The nanobody covers a surface of its target, an ABM domain-containing protein from unclassified Chloroflexota, where several strands lie beside helices. The strands present mainly small and branched hydrophobic side chains, with a tyrosine and a glutamate among them. The helices add leucine, phenylalanine and lysine, and a loop supplies an arginine and a proline.

Target sequence: MIVVAAKLKAVEGKGDELEKEFRKLAPKVLKDPGAIIYVVHRKVDAPNEFLVYEKYESGEALKFHGSTEHFREFSKAIATLLDGRPEVGIYNELT

Starting nanobody: QVQLVESGGGLVQAGASLRLSCAASGSISDSDILSLGWYRQAPGKQRELVAAIRSLYGGINYADSVKGRFTISRDRAKNMVYLQMNSLKPEDTAVYYCNFLLLRTDYAESSWGQGTQVTVSS

Backbone model:
Amino acid sequence: MIVVAAKLKAVEGKGDELEKEFRKLAPKVLKDPGAIIYVVHRKVDAPNEFLVYEKYESGEALKFHGSTEHFREFSKAIATLLDGRPEVGIYNELT
Amino acid sequence: QVQLVESGGGLVQAGASLRLSCAASGSISDSDILSLGWYRQAPGKQRELVAAIRSLYGGINYADSVKGRFTISRDRAKNMVYLQMNSLKPEDTAVYYCNFLLLRTDYAESSWGQGTQVTVSS
């Protein structure tokens, strides 16, 4: 299985808007074929910082997710909300 | 398998420009590329990111030390990646490596080139 761990930072004052966009996106991602986990976390002591933990059963599932209209719309909607570039890590699940 | 070949390195004076090229060969679909970019390693230092293009959560990442001077680009049709390096400084002296992070059926993998030397004299 393939894991994506992403850290995103909202521009000051935009954390609640970024959360709103994630709350719209997450249920749609979980309907994508082979999307196993899509969980969004807001950092307790830095409320503009978010951690997304994602798991896909295959490379095809991850490609499908990346090509969806709801992900494209999300990416467009958050472009002005982000402070800097997201940190994205890709992991092969070992256990 | 994917093979990466860098070119365009050389010896230049401070303030000059260079353009690095990376040719990718083998079985590569654009949809398989999660990230591509350039890293560099100076003698006695760890390999560091210079510039990358990412497919997920979008965008182009530059190291702070090269922002405004370096520009990464790609030719999707030819599977080529470029690094335009302007206003070169002696601190930019390093071996520059091309990297592709590729998505496979059941795993992700990195492919690295052999590297190309860039030397900037004062």

All structures here are generated by a model, and the effects on binding are predicted from those interfaces rather than measured. Residues are numbered sequentially along each chain, without an antibody numbering scheme. Every edit is to the binder, and each step is compared with the baseline, the best design so far.

At the start, the binder's CDR2 places Tyr57 against target Ala6, Phe71, Pro86 and Val88, with hydrogen bonds to target Tyr38 and Glu54. Binder Leu56 meets target Val4 and Leu62, and binder Asn61 rests on target Arg85. In CDR1, Asp32 forms a salt bridge with target Lys63, while Leu34 joins Leu101 of CDR3 on target Ile90. Also in CDR3, Leu103 covers target Gly59, Leu62 and Lys63, and the backbones of Thr105 and Ala108 hydrogen-bond to target Gly59 and Asn92, respectively.

## Step 1: Asp32, Leu34 and Arg104

Together, p.Asp32Glu, p.Leu34Val and p.Arg104Ile are expected to reduce affinity sharply. The variant cannot be placed reliably on the target, so only the old contacts offer clues. Glutamate keeps the charge that pairs with target Lys63 but adds length, and valine may fall short of target Ile90. Binder Arg104 only grazes the target to begin with. No single edit can be blamed, and all three are dropped.

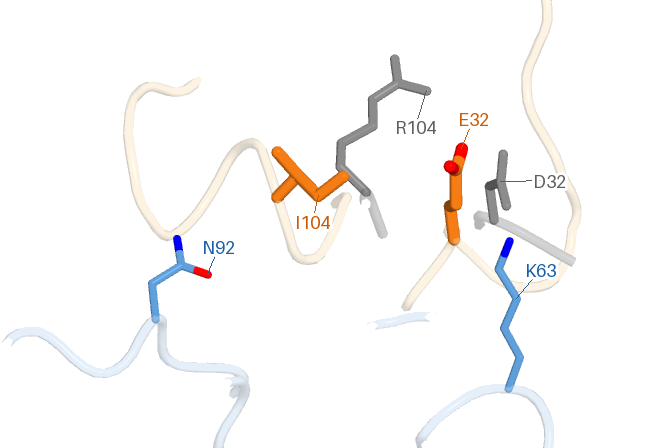
Edits p.Arg104Ile and p.Asp32Glu are laid onto the earlier pose near target Lys63 and Asn92, with old side chains gray, new ones orange and target residues blue. These views use one predicted model apiece and draw its polar contacts as dashes; a bond that most other predictions lack is treated as absent in the text.

## Step 2: Glutamine at 31

The edit p.Ser31Gln leaves predicted affinity about the same. Serine and glutamine both just brush target Lys63, so the longer polar side chain finds no new partner. The baseline keeps serine.

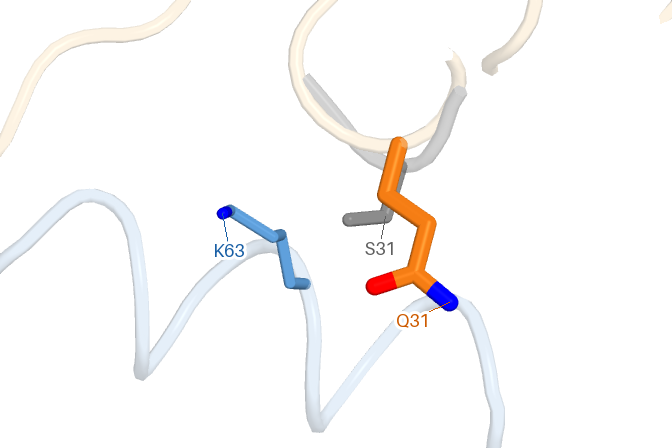
The edit p.Ser31Gln is shown beside target Lys63.

## Step 3: Isoleucine at 103

Little change in affinity is expected from p.Leu103Ile. Isoleucine preserves the packing against target Gly59, Leu62 and Lys63 and also reaches target Ile2, without evident benefit. This patch seems to accept either branching pattern, and leucine stays.

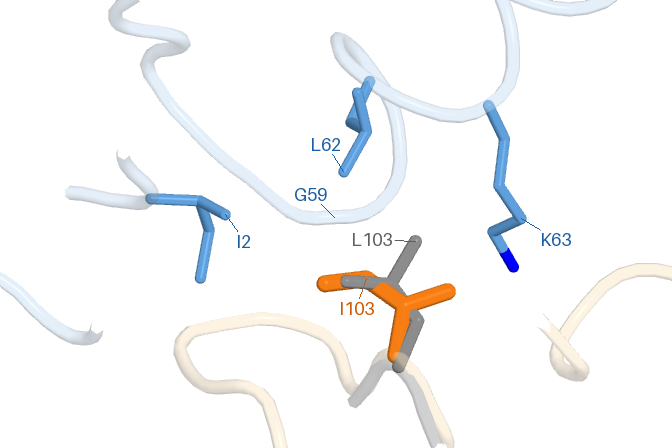
Target Ile2, Gly59, Leu62 and Lys63 surround p.Leu103Ile.

## Step 4: Arg54, Tyr57 and Asp106

Combining p.Arg54Asn, p.Tyr57Val and p.Asp106Glu is expected to leave affinity roughly unchanged. Valine gives up both of the tyrosine's hydrogen bonds and retains packing only with target Phe71. Binder position 54 loses its faint contact with target Val88, and position 106 remains peripheral.

Elsewhere, new hydrogen bonds link binder Ser31, Arg104 and Thr105 to target Lys63, Gly59 and Glu60, respectively. These may offset the losses, so an even result need not mean that the tyrosine contributes nothing. The edits are not kept.

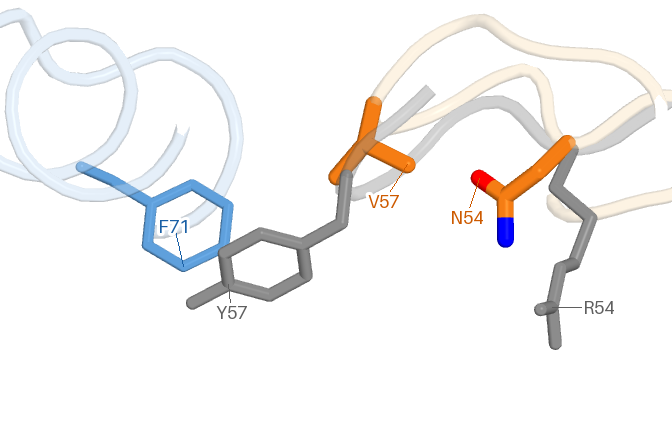
Edits p.Tyr57Val and p.Arg54Asn appear with target Phe71, the old binder laid onto the new pose.

## Step 5: Glycine at 31

With p.Ser31Gly, predicted affinity holds steady. Glycine has the same marginal contact with target Lys63 as serine, suggesting that this side chain matters little in the starting design, which remains the baseline.

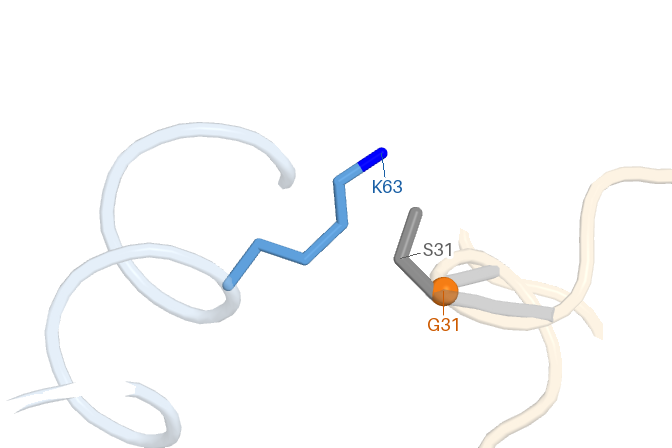
The edit p.Ser31Gly is drawn next to target Lys63.

## Step 6: Threonine at 61

The edit p.Asn61Thr has no appreciable effect on expected affinity. Asparagine lies against target Arg85, whereas threonine hardly reaches it, so that packing appears to be worth little here. Asparagine is retained.

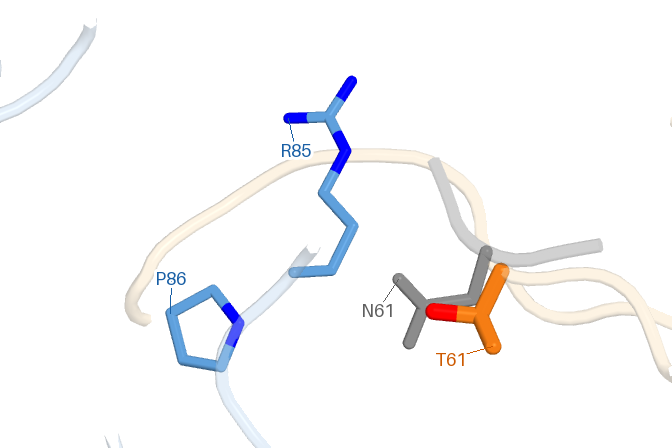
The edit p.Asn61Thr is shown near target Arg85 and Pro86.

## Step 7: Arg54, Arg104 and Tyr107

The set p.Arg54Phe, p.Arg104Gly and p.Tyr107Lys is expected to enhance affinity. Where binder Arg54 only skims target Val88, phenylalanine settles onto both Val88 and Ile90. An aromatic ring plausibly suits these nonpolar strand residues better than a charged group does. Binder Lys107 makes fuller contact with target Asn92 than the tyrosine, and position 104 stays marginal.

Binder Leu56 also gains target Phe71, while the Gly58 backbone and Ile60 engage target Arg85, although binder Leu56 and Leu103 both lose target Leu62. Phe54 is an attractive explanation, but its share cannot be separated from the others. All three edits enter the baseline.

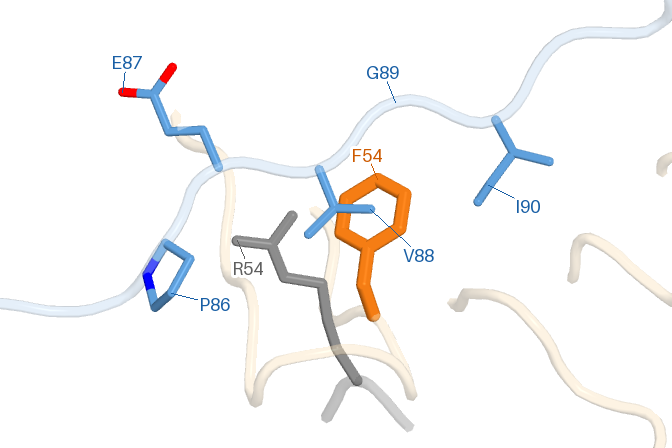
The edit p.Arg54Phe is shown along target Pro86 through Ile90.

## Step 8: Asn61, Leu103 and Gly104

A large reduction in affinity is expected from p.Asn61Tyr, p.Leu103Phe and p.Gly104Leu. In the current baseline, binder Asn61 contacts target Glu87 and hydrogen-bonds to the backbone of target Val88, while binder Leu103 rests on target Gly59 and Lys63. Tyrosine could break that bond, and two bulkier residues could crowd CDR3 near the helix. With no dependable pose for the variant, these remain conjectures. The baseline stands.

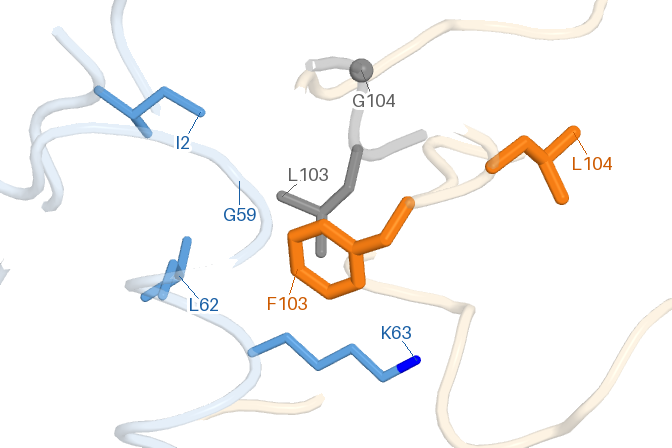
Edits p.Leu103Phe and p.Gly104Leu appear with target Ile2, Gly59, Leu62 and Lys63.

## Step 9: Ser31, Ile60 and Asn61

Making p.Ser31Gly, p.Ile60Lys and p.Asn61Asp together is expected to reduce affinity, and none is kept. The new pose is uncertain, but each edit has a possible cost. Binder Ser31 now hydrogen-bonds to target Lys63, so glycine may be less harmless than before. Lysine brings a positive charge to where binder Ile60 meets target Arg85, and aspartate brings a negative one near target Glu87. Either could be repelled.

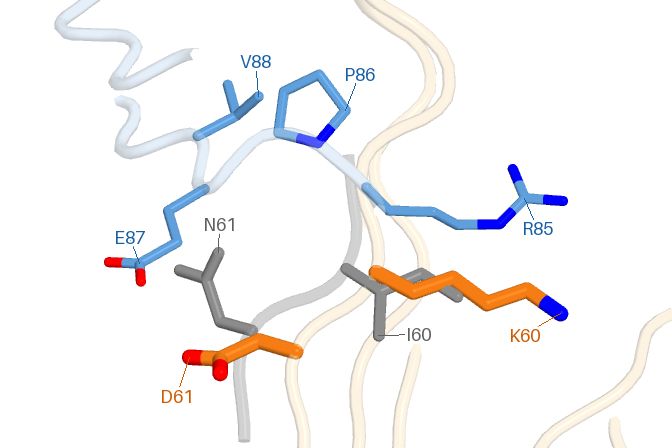
Edits p.Ile60Lys and p.Asn61Asp are shown by target Arg85, Pro86, Glu87 and Val88.

## Step 10: Tyr57, Asn61 and Thr105

Edits p.Tyr57Leu, p.Asn61Lys and p.Thr105Gln are expected to reduce affinity greatly, and no reliable complex emerges. Leucine cannot reproduce the hydrogen bonds from binder Tyr57 to target Tyr38 and Glu54, and probably covers less of a site that now includes target Phe74. Lysine may forfeit the bond to the target Val88 backbone. Binder Thr105 has little contact to lose. The cause is unresolved, and the baseline is unchanged.

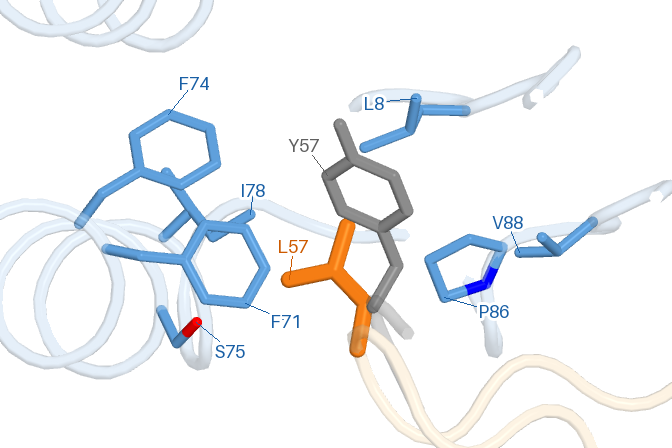
The edit p.Tyr57Leu is shown among target residues including Leu8, Phe71, Phe74, Pro86 and Val88.

## Step 11: Aspartate at 59

On its own, p.Gly59Asp is expected to reduce affinity severely. Binder Gly59 makes only slight contact with target Pro86 and Val88, yet the variant has no trustworthy pose. The loop may need glycine's backbone freedom, or there may be no room for a charged side chain by these nonpolar residues. Glycine stays, showing that a residue with little contact can still be hard to replace.

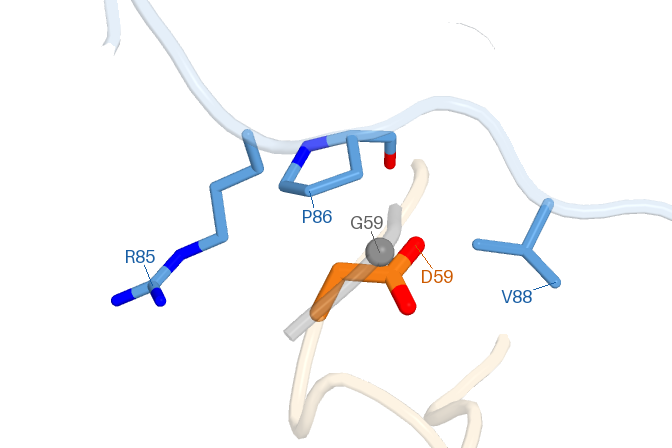
The edit p.Gly59Asp is drawn near target Arg85, Pro86 and Val88.

## Step 12: Tyr57, Ile60 and Asp106

Predicted affinity is much reduced by p.Tyr57Ile, p.Ile60Tyr and p.Asp106Tyr. Isoleucine removes the ring and hydroxyl at binder position 57. A tyrosine at 60 may disturb both the packing on target Arg85 and a backbone hydrogen bond with target Pro86, while binder Asp106 is scarcely engaged beforehand. The variant's placement is too uncertain to test these ideas, and it is set aside.

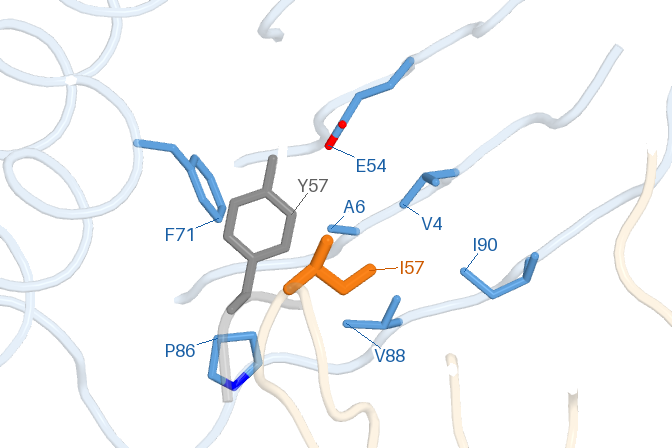
The edit p.Tyr57Ile is laid onto the earlier pose among target residues including Ala6, Glu54, Phe71 and Val88.

## Step 13: Serine at 106

The edit p.Asp106Ser is predicted to be neutral for affinity. Both side chains merely graze target Met1 and Ile2, so the negative charge seems unimportant here. Aspartate remains in the baseline.

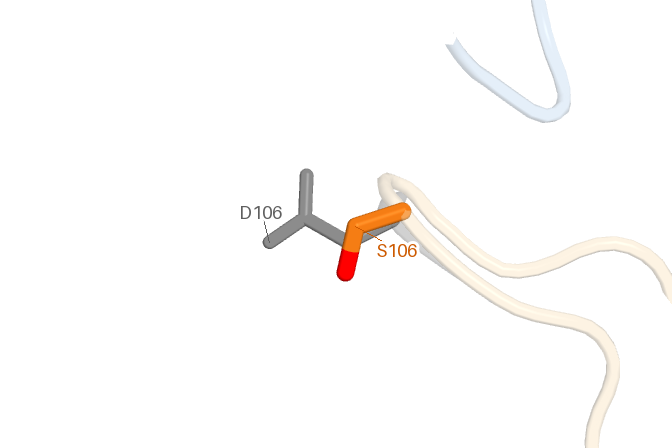
The edit p.Asp106Ser is shown with no target residue close enough to draw.

## Step 14: Aspartate at 60

Affinity is expected to be reduced by p.Ile60Asp. Aspartate keeps the packing on target Arg85 and the backbone bond with target Pro86, and even adds a salt bridge to that arginine. The contacts alone therefore do not explain the loss. Perhaps the ion pair fails to repay the cost of stripping water from a carboxylate and giving up hydrophobic surface. Isoleucine stays.

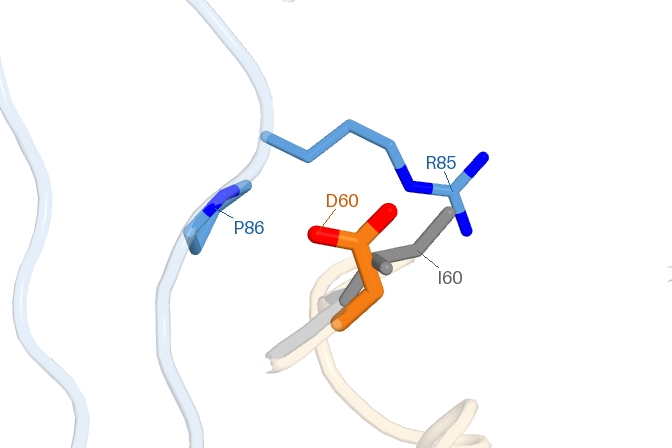
The edit p.Ile60Asp appears beside target Arg85 and Pro86.

## Step 15: Serine at 58

The edit p.Gly58Ser is expected to enhance affinity and joins the baseline. Both residues make the same backbone hydrogen bond to target Arg85, so no new contact accounts for the gain. One possibility is that serine, being less flexible, steadies CDR2 in its bound shape.

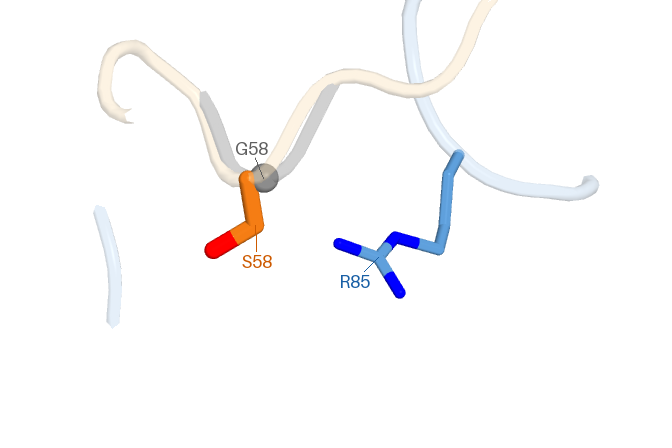
The edit p.Gly58Ser is shown with target Arg85.

## Step 16: Tyrosine at 103

Enhanced affinity is expected from p.Leu103Tyr. Tyrosine covers target Gly59, Leu62 and Lys63, as leucine does in the current baseline, but lacks leucine's contact with target Ile2. Around it, binder Leu34 gains target Leu62, binder Thr105 comes to rest on target Glu60, and the backbone bond to target Gly59 passes from binder Thr105 to Asp106. The ring may thus help by seating CDR3 better along the helix. This also cautions against blaming step 8 on an aromatic residue at 103. The tyrosine is carried forward.

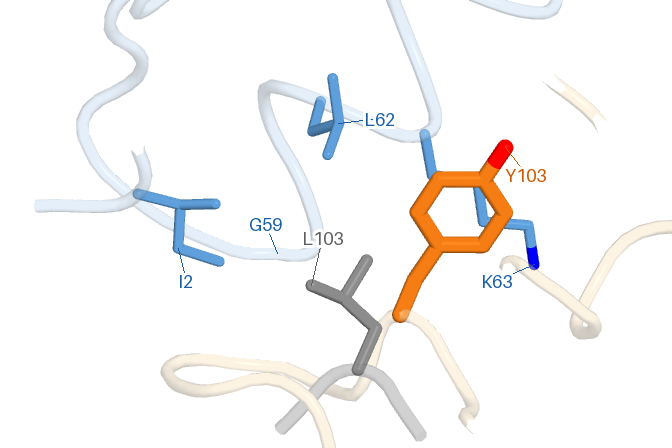
The edit p.Leu103Tyr is shown against target Ile2, Gly59, Leu62 and Lys63.

## Step 17: Aspartate at 29

Expected affinity hardly moves with p.Ser29Asp. Neither residue holds a lasting contact with the target, which leaves the added charge without a partner there. Serine is retained.

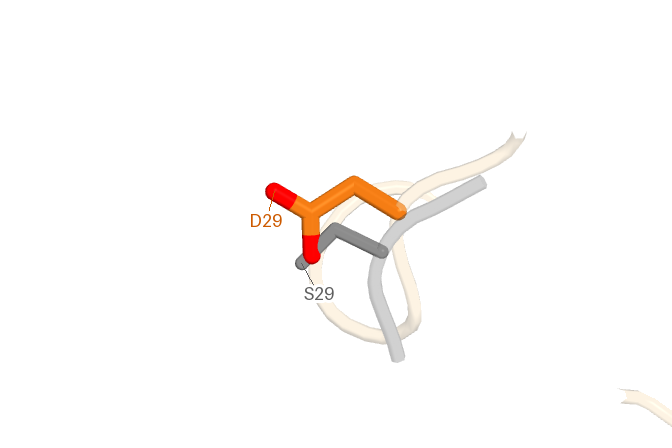
The edit p.Ser29Asp is shown with no target residue within drawing range.

## Step 18: Methionine at 36

The edit p.Leu36Met is expected to enhance affinity, and it is kept. Neither side chain touches the target consistently, so the contacts give no explanation. Methionine might alter packing within the nanobody and thereby the position of its loops, but this is speculation.

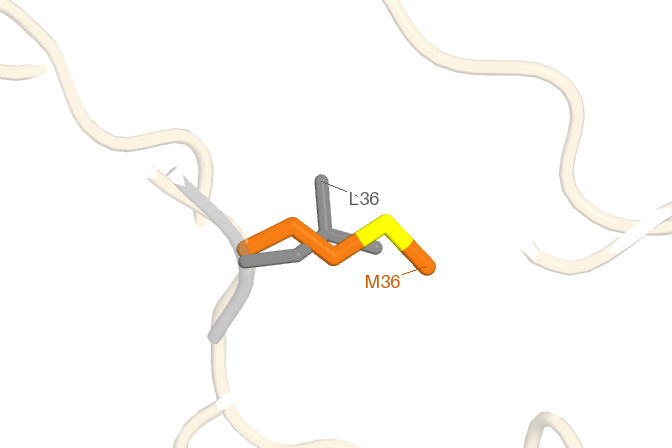
The edit p.Leu36Met appears with no target residue near enough to include.

## The resulting design

The best design overall carries p.Leu36Met, p.Arg54Phe, p.Gly58Ser, p.Leu103Tyr, p.Arg104Gly and p.Tyr107Lys. Its interface is modelled with confidence, and the edits together are expected to enhance affinity greatly over the start.

Final sequence: QVQLVESGGGLVQAGASLRLSCAASGSISDSDILSMGWYRQAPGKQRELVAAIFSLYSGINYADSVKGRFTISRDRAKNMVYLQMNSLKPEDTAVYYCNFLLYGTDKAESSWGQGTQVTVSS

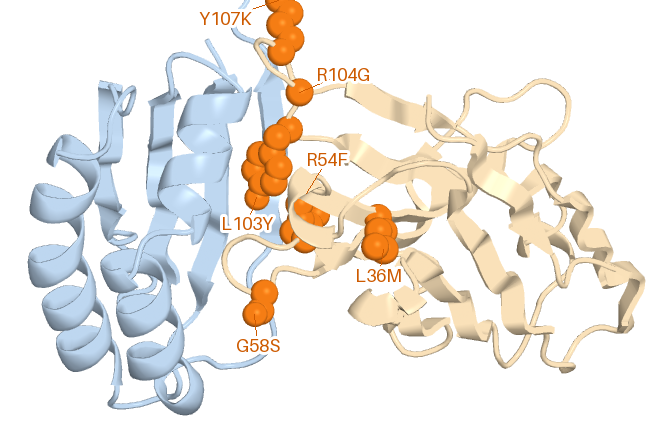
The whole final complex shows the target in pale blue and the binder in pale orange, with side chains that differ from the start as orange spheres.

The predictions favor a binder that covers the target's nonpolar surface with hydrophobic and aromatic side chains. Binder Leu34, Phe54 and Leu101 gather on target Ile90, and binder Leu56 spans target Val4, Leu62 and Phe71. Binder Tyr57 combines broad packing with hydrogen bonds to target Tyr38 and Glu54, although valine is tolerated in one combination that gains bonds elsewhere. Along the helix, the favored design has Tyr103 over target Gly59, Leu62 and Lys63, and Asp32 paired with that lysine. Binder Phe54, Gly104 and Lys107 are supported only as a group.

Beside target Arg85 through Val88, the predictions favor serine at binder position 58, glycine at 59 and hydrophobic isoleucine at 60, with Asn61 bonding to the target backbone. Away from direct contact, they prefer methionine to leucine at 36. Single edits at binder positions 29, 31 and 106 make little difference. The predictions argue against aspartate at 59 or 60, even where it gains a salt bridge, and generally against replacing several established contact residues at once.